Side-chain replacements in a minibinder against a glyoxalase-family protein

The target was a glyoxalase/fosfomycin resistance/dioxygenase domain-containing protein from Pseudomonadota: MKIVTSLSFPGTCREAFDFYAGVLGGEITAATPYGEGFPGMPTPPQIRDWLMHCWLQVGDQAIMGSDMHPDFAPDMHKPKDGFDVTLHFARVEDARRIFEDLSQGGEVRMPFAESPWSPGFGGFTDRFGVPWMINTMPAPQA

The starting binder was a minibinder of 65 residues: MSKKEKKELEKENLEEQNVHIQEILGMMIQALKKNPDGDKEAIKKLEKIMKKVYKKYLKEVKKLD

Here is the predicted structure of the unmutated complex.
Amino acid sequence: MKIVTSLSFPGTCREAFDFYAGVLGGEITAATPYGEGFPGMPTPPQIRDWLMHCWLQVGDQAIMGSDMHPDFAPDMHKPKDGFDVTLHFARVEDARRIFEDLSQGGEVRMPFAESPWSPGFGGFTDRFGVPWMINTMPAPQA
Amino acid sequence: MSKKEKKELEKENLEEQNVHIQEILGMMIQALKKNPDGDKEAIKKLEKIMKKVYKKYLKEVKKLD
Repeated sequence: MKIVTSLSFPGTCREAFDFYAGVLGGEITAATPYGEGFPGMPTPPQIRDWLMHCWLQVGDQAIMGSDMHPDFAPDMHKPKDGFDVTLHFARVEDARRIFEDLSQGGEVRMPFAESPWSPGFGGFTDRFGVPWMINTMPAPQA
Repeated sequence: MSKKEKKELEKENLEEQNVHIQEILGMMIQALKKNPDGDKEAIKKLEKIMKKVYKKYLKEVKKLD
């Protein structure tokens, strides 16, 4: 069994996944536009280059993405809510860098800071509307 | 990454691509069916595309066997 998150975007999936690949050090191994290879696809011409499917590989883990149009995803205009993507890091320096990079142009909900249970923890909604939490795991006990 | 591990990753990517695209095409069909004036020709085109996507997926996976 595998769990793979799929994120939805209003035409910005390629931009978002290029950004995530750069920040997380991953690779986009699949990207399929709505218009690719399918003559007569009954979609508006303006979404021809929108991504129907995108796969970002980071080590042995991955996230999927796609662009959604209100014609078949009518709630796409609403903010995504009720979830977040949580990243856990061994080193606070890595967590802080990722927090700072991913949150650019977005809205910080919880500033990245030390707490009694984490050397560094924070949360934000990124500039593409995806909610994230960034955590640093505590150091191993001596 | 070994050649075997890279090939298995490619098969996983192909499978997820097919499943995900089938979901999107299905959502388009369902949206068209909810419209009383739904475009039956567009639904038939989408159903044909779903079959082509699945056949392409099977062909690409076979190349990796």

The site was a sheet bordered by loops. The target's strands supplied M52, H53, W55 and M64, and its loops added Y34, F38, M41, P42 and F72. The binder laid its first helix across the sheet and its second against the loop carrying target F38 and P42. All structures and binding outcomes here were computational estimates, and none was measured. Each variant was made from, and compared with, the best binder so far, called the template.

We began with L to I at position 46, which was predicted to be harmless. Either isomer let the second helix rest against target P42. Elsewhere, binder E12 lost its salt bridge to target K2 and binder M27 left target F72, at no evident cost. With nothing gained, the starting design remained the template.

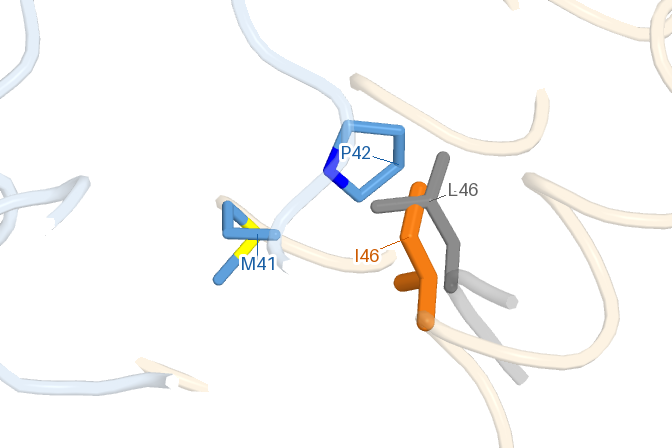
L to I at position 46 beside target M41 and P42, with the old side chain gray, the new one orange and target residues blue. Only one of the repeated predictions is pictured each time, with dashes for its possible hydrogen bonds; only those that persist from model to model count as bonds in the text.

The next variant combined L to A at position 9, E to D at 12, I to T at 21 and A to G at 42. Predicted affinity decreased, and the binder could not be placed reliably. Binder I21 had lain against target T32, M52 and H53, so a smaller, more polar threonine may have covered them poorly. Glycine could also have loosened the second helix, and the effects could not be separated.

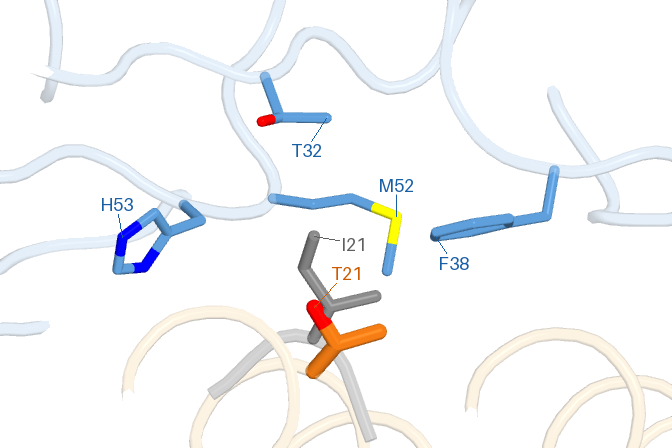
I to T at position 21, with target T32, F38, M52 and H53.

On its own, L to Y at position 9 left predicted affinity about the same. The leucine, early in the first helix, had touched target Q57. Tyrosine hydrogen-bonded to that residue and to the backbone of target D60. Such bonds may only have repaid the cost of displacing water, and the replacement was not kept.

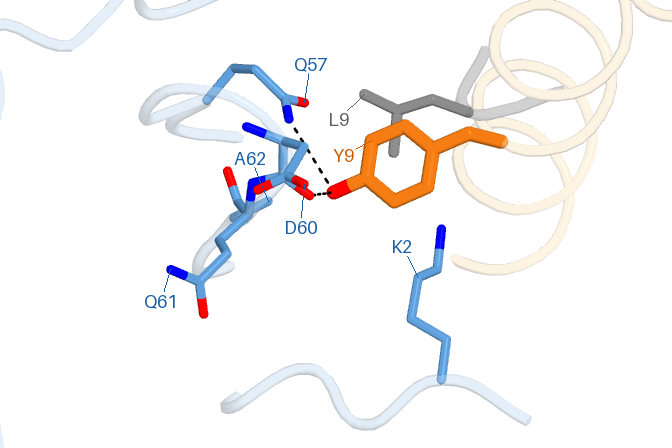
L to Y at position 9 near target K2, Q57 and D60, with the old binder laid onto the new pose.

A to I at position 31 was disfavored by the calculation. Both side chains met target F72 from the far end of the first helix, but with isoleucine, binder L32 came against that ring and M27 left it. The branched side chain perhaps crowded a spot where alanine already fitted.

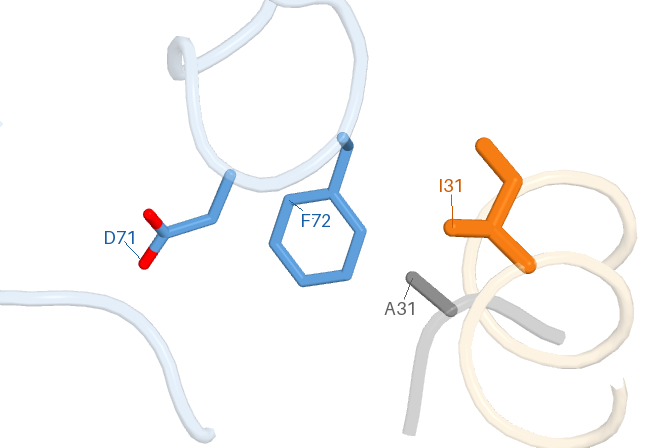
A to I at position 31, beside target D71 and F72.

Then came E to L at position 12, H to S at 20, M to L at 28 and K to I at 45, together predicted to be very harmful. No dependable model of the complex emerged. In the template, binder H20 lay over target H53, M64, G65 and S66 and hydrogen-bonded to S6 and H53. Serine probably could not fill that space, though removing the charge that paired binder E12 with target K2 may have contributed.

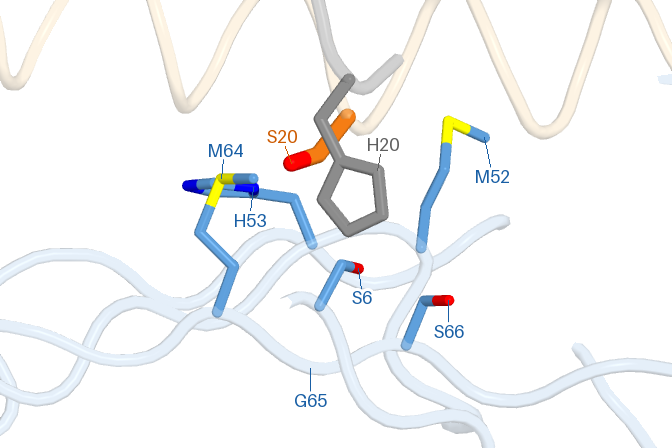
H to S at position 20 among target S6, H53, M64 and S66, with the variant laid onto the earlier design's pose.

The calculation was indifferent to A to N at position 31. Asparagine kept the contact with target F72 and added a hydrogen bond to the backbone of target D71. Binder M27 again left the ring, so that loss alone seemed unlikely to explain the isoleucine result. Shape and polarity apparently mattered here as well as size. The template kept its alanine.

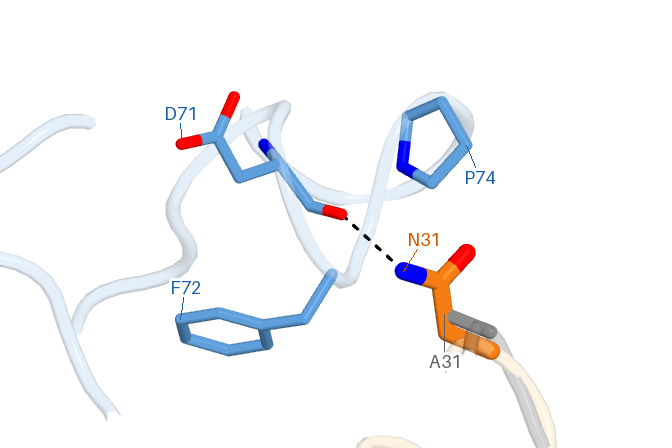
A to N at position 31, with target D71, F72 and P74.

With L to W at position 25, predicted affinity decreased sharply. This first-helix leucine had nestled against target M41, whereas the variant had no trustworthy bound arrangement. Both residues are hydrophobic, so the likeliest reading was that the large, rigid indole did not fit beside the target loop.

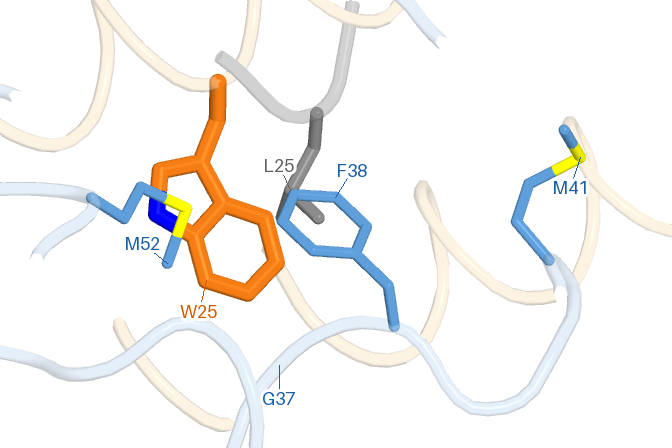
L to W at position 25, near target G37, F38, M41 and M52.

Another variant carried L to R at position 9, Q to S at 17, H to S at 20 and I to Y at 49. It was disfavored by the calculation, and its placement was uncertain. Binder Q17 had hydrogen-bonded to target T32 and, like binder H20, leaned on target H53. The serines may have been too short to reach the sheet, while tyrosine may have crowded target F38 and M41, which binder I49 had covered.

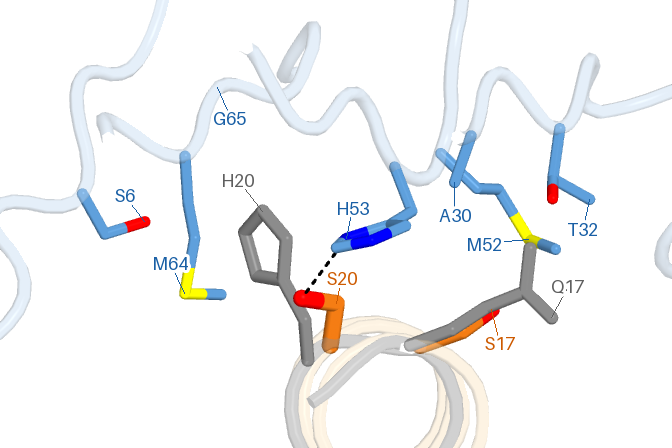
H to S at position 20 and Q to S at position 17, with target S6, T32, H53 and M64.

Q to K at position 17, I to L at 24, K to E at 45 and V to W at 53 were jointly predicted to be harmful. Without a credible pose, only the old contacts offered clues. Binder I24 had fitted against target Y34, M52 and M68, where even altered branching might matter. A new charge near target H53, or a tryptophan against target F38, was just as plausible a cause.

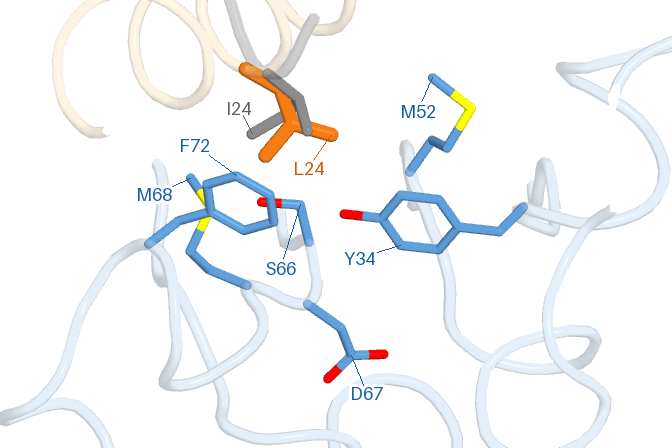
I to L at position 24, among target Y34, M52, M68 and F72.

Predicted affinity decreased steeply with E to Q at position 16, Q to V at 17, M to R at 28 and L to F at 46. How this variant would sit was unresolved. Binder M28 had lain against target Y34 and F72, and arginine probably suited that greasy patch poorly. Valine also could not supply the side-chain hydrogen bond to target T32, and phenylalanine needed more room beside target P42.

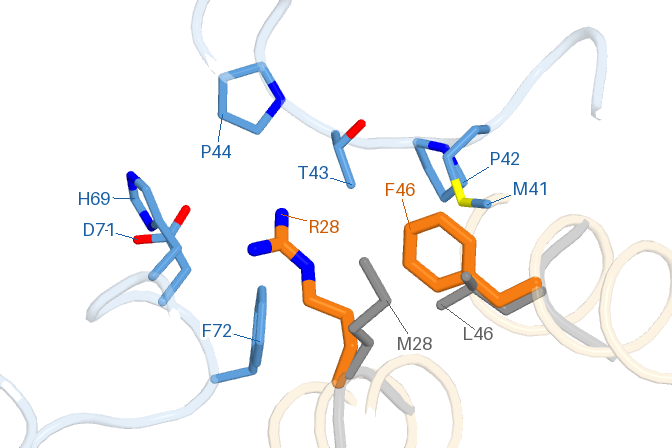
M to R at position 28 and L to F at position 46 near target M41, P42 and F72, with the variant laid onto the earlier design's pose.

The single replacement E to I at position 16 was predicted to be very helpful. The glutamate, on the first helix, had touched only target W55. Isoleucine kept that contact and also reached target M64 and K2. This part of the sheet offered an aromatic ring, a methionine and the hydrocarbon stem of a lysine, so a nonpolar side chain probably covered it without the cost of partly burying a charge. This variant became the template.

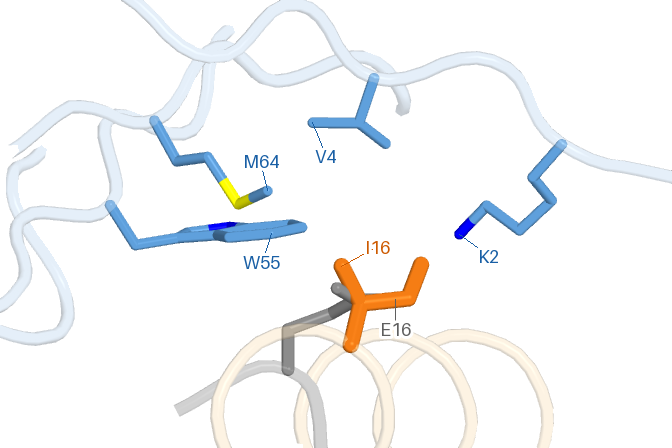
E to I at position 16, with target K2, V4, W55 and M64.

On that background, L to R at position 9, E to F at 12, I to S at 21 and L to I at 46 were strongly disfavored by the calculation. Arginine traded a contact with target D60 for a hydrogen bond to the backbone of G59. Phenylalanine still touched target K2 but could form no salt bridge, and serine only grazed target M52 and H53. Binder I46 stayed on target P42. Since that isoleucine and a lost salt bridge had been tolerated earlier, suspicion fell mainly on the thinner packing at position 21.

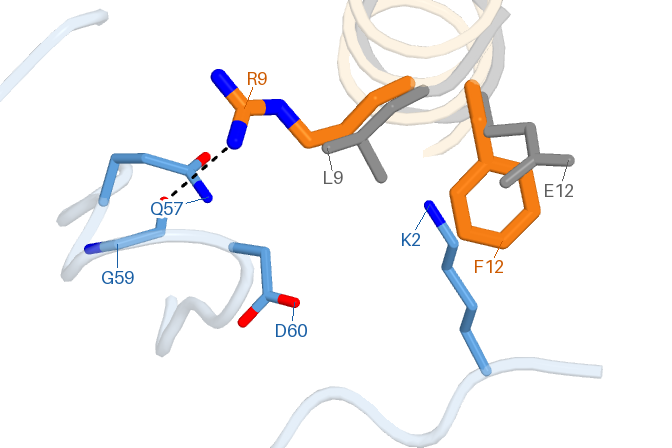
L to R at position 9 and E to F at position 12, beside target K2, Q57, G59 and D60.

Next were I to M at position 21, I to A at 24, L to E at 46 and V to S at 53, and predicted affinity decreased greatly. The modelling found no convincing complex. Alanine presumably left a gap beside target Y34, M52 and M68, while glutamate and serine put polar groups where the second helix had met the nonpolar target residues P42 and F38.

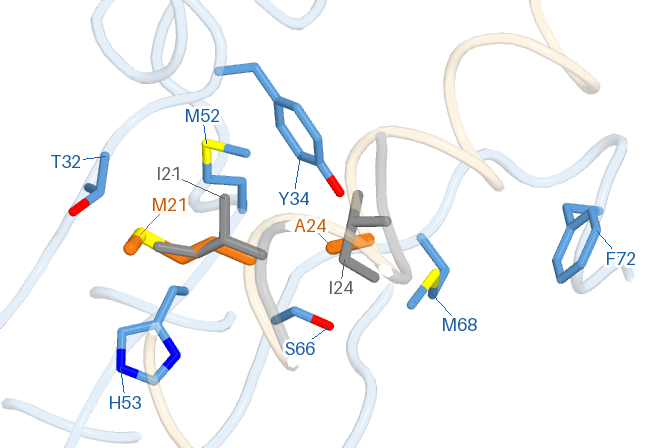
I to A at position 24 and I to M at position 21, with target Y34, M52, H53 and M68.

L to M at position 9, Q to D at 22, A to Y at 42 and V to A at 53 were together favored by the calculation. Methionine kept the contact with target D60, alanine still reached target F38, and position 22 had no lasting partner before or after. Tyrosine stayed on target P42 and added a hydrogen bond to its backbone. Elsewhere, binder M1, I21 and M28 gained contacts with target D60, F38 and M41 respectively, while binder H20 lost its hydrogen bond to target S6. The binder may have settled more closely against the loops, but no one replacement could be credited. All four passed into the new template.

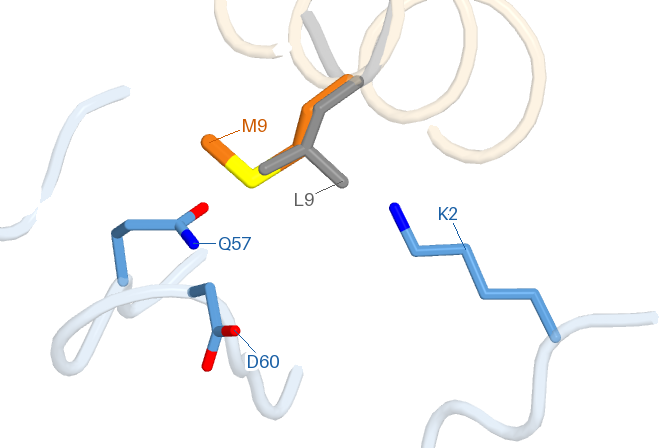
L to M at position 9, near target K2, Q57 and D60.

M to A at position 9, H to L at 20, I to S at 24 and L to A at 46 were predicted to be very harmful, leaving the binding geometry in doubt. Leucine could not reproduce the hydrogen bond from binder H20 to target H53, and serine offered little to target Y34, M52 and M68. Trimming binder L46 probably weakened the packing against target M41 and P42 as well.

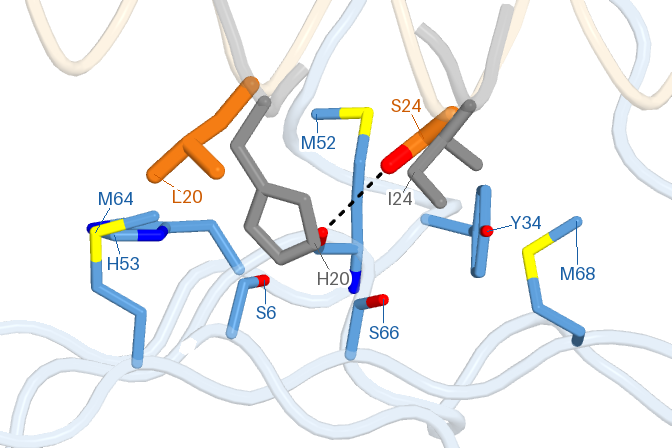
H to L at position 20 and I to S at position 24, among target Y34, M52, H53, M64 and M68.

K to R at position 6, E to D at 23, Y to A at 42 and E to K at 60 were predicted to be harmless, and the template stood. Of these positions, only 42 had a steady contact. Alanine still touched target P42 but gave up the hydrogen bond, which suggested that the tyrosine was not essential to the earlier gain. Binder H20, L46 and K52 also lost their links to target G65, M41 and P39 respectively, with no clear penalty.

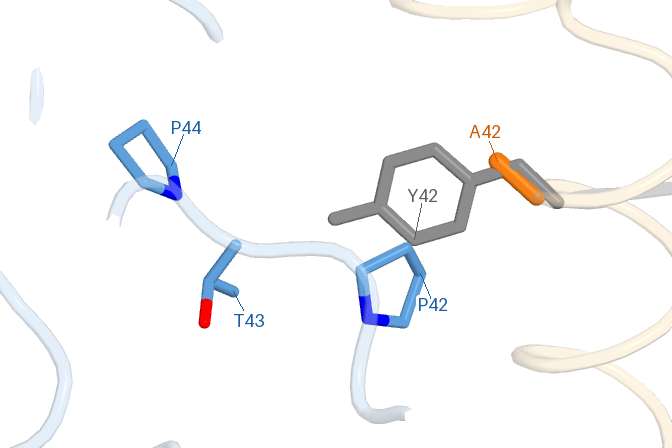
Y to A at position 42, beside target P42, T43 and P44.

With M to Y at position 1, I to F at 24, K to M at 52 and K to F at 56, predicted affinity decreased sharply. No reliable pose was obtained. Phenylalanine may have overfilled the space that binder I24 occupied against target Y34, M52 and M68. However, binder M1 had touched target D60, K52 had hydrogen-bonded to the backbone of target P39, and K56 had lain on target F38, so the cause stayed open.

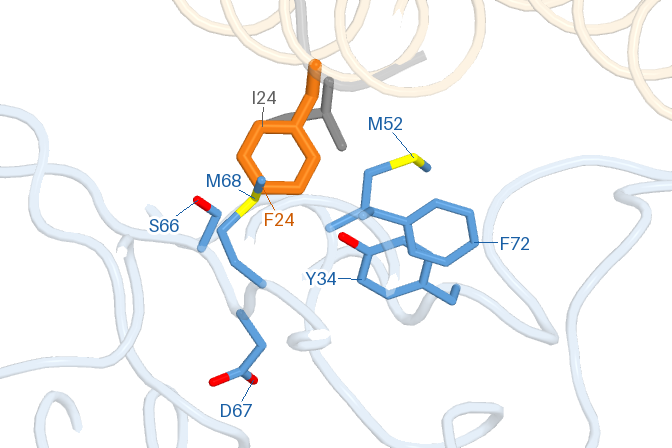
I to F at position 24, with target Y34, M52, M68 and F72.

The best design overall carried E to I at position 16, along with L to M at 9, Q to D at 22, A to Y at 42 and V to A at 53. Its interface was modelled with confidence, and its predicted affinity was far above that of the start. Its sequence was: MSKKEKKEMEKENLEIQNVHIDEILGMMIQALKKNPDGDKEYIKKLEKIMKKAYKKYLKEVKKLD

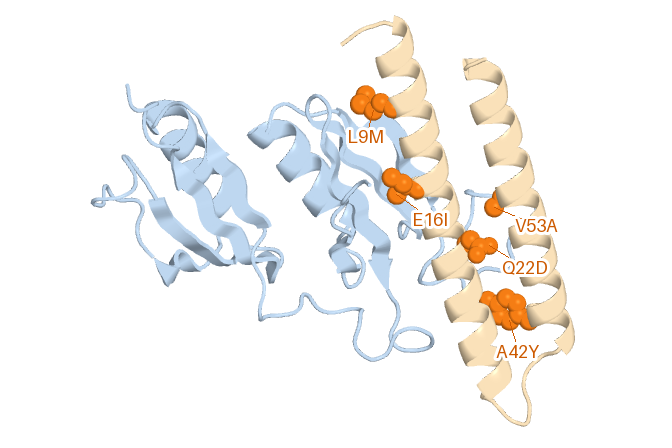
The whole final complex, with the target pale blue, the binder pale orange and the side chains that differ from the start as orange spheres.

Taken together, the predictions favored a first helix that covered the sheet with medium-sized hydrophobic side chains. The clearest preference was for isoleucine over glutamate at binder position 16, against target W55 and M64. Binder I21, I24, L25 and M28 continued that face across target M52, Y34, M68, M41 and F72. Within it, binder Q17 and H20 met target H53, with the histidine supplying a hydrogen bond. Every variant that altered position 17, 20, 21, 24 or 28 was disfavored, though always alongside other replacements.

On the second helix, the favored designs kept nonpolar L46 and I49 against target F38, M41 and P42, and isoleucine also served at 46. Binder positions 9 and 42 were more permissive, and extra hydrogen bonds at the rim brought little predicted benefit. The calculations argued directly against tryptophan at 25 and isoleucine at 31, and more tentatively against making the central hydrophobic residues smaller, charged or much bulkier.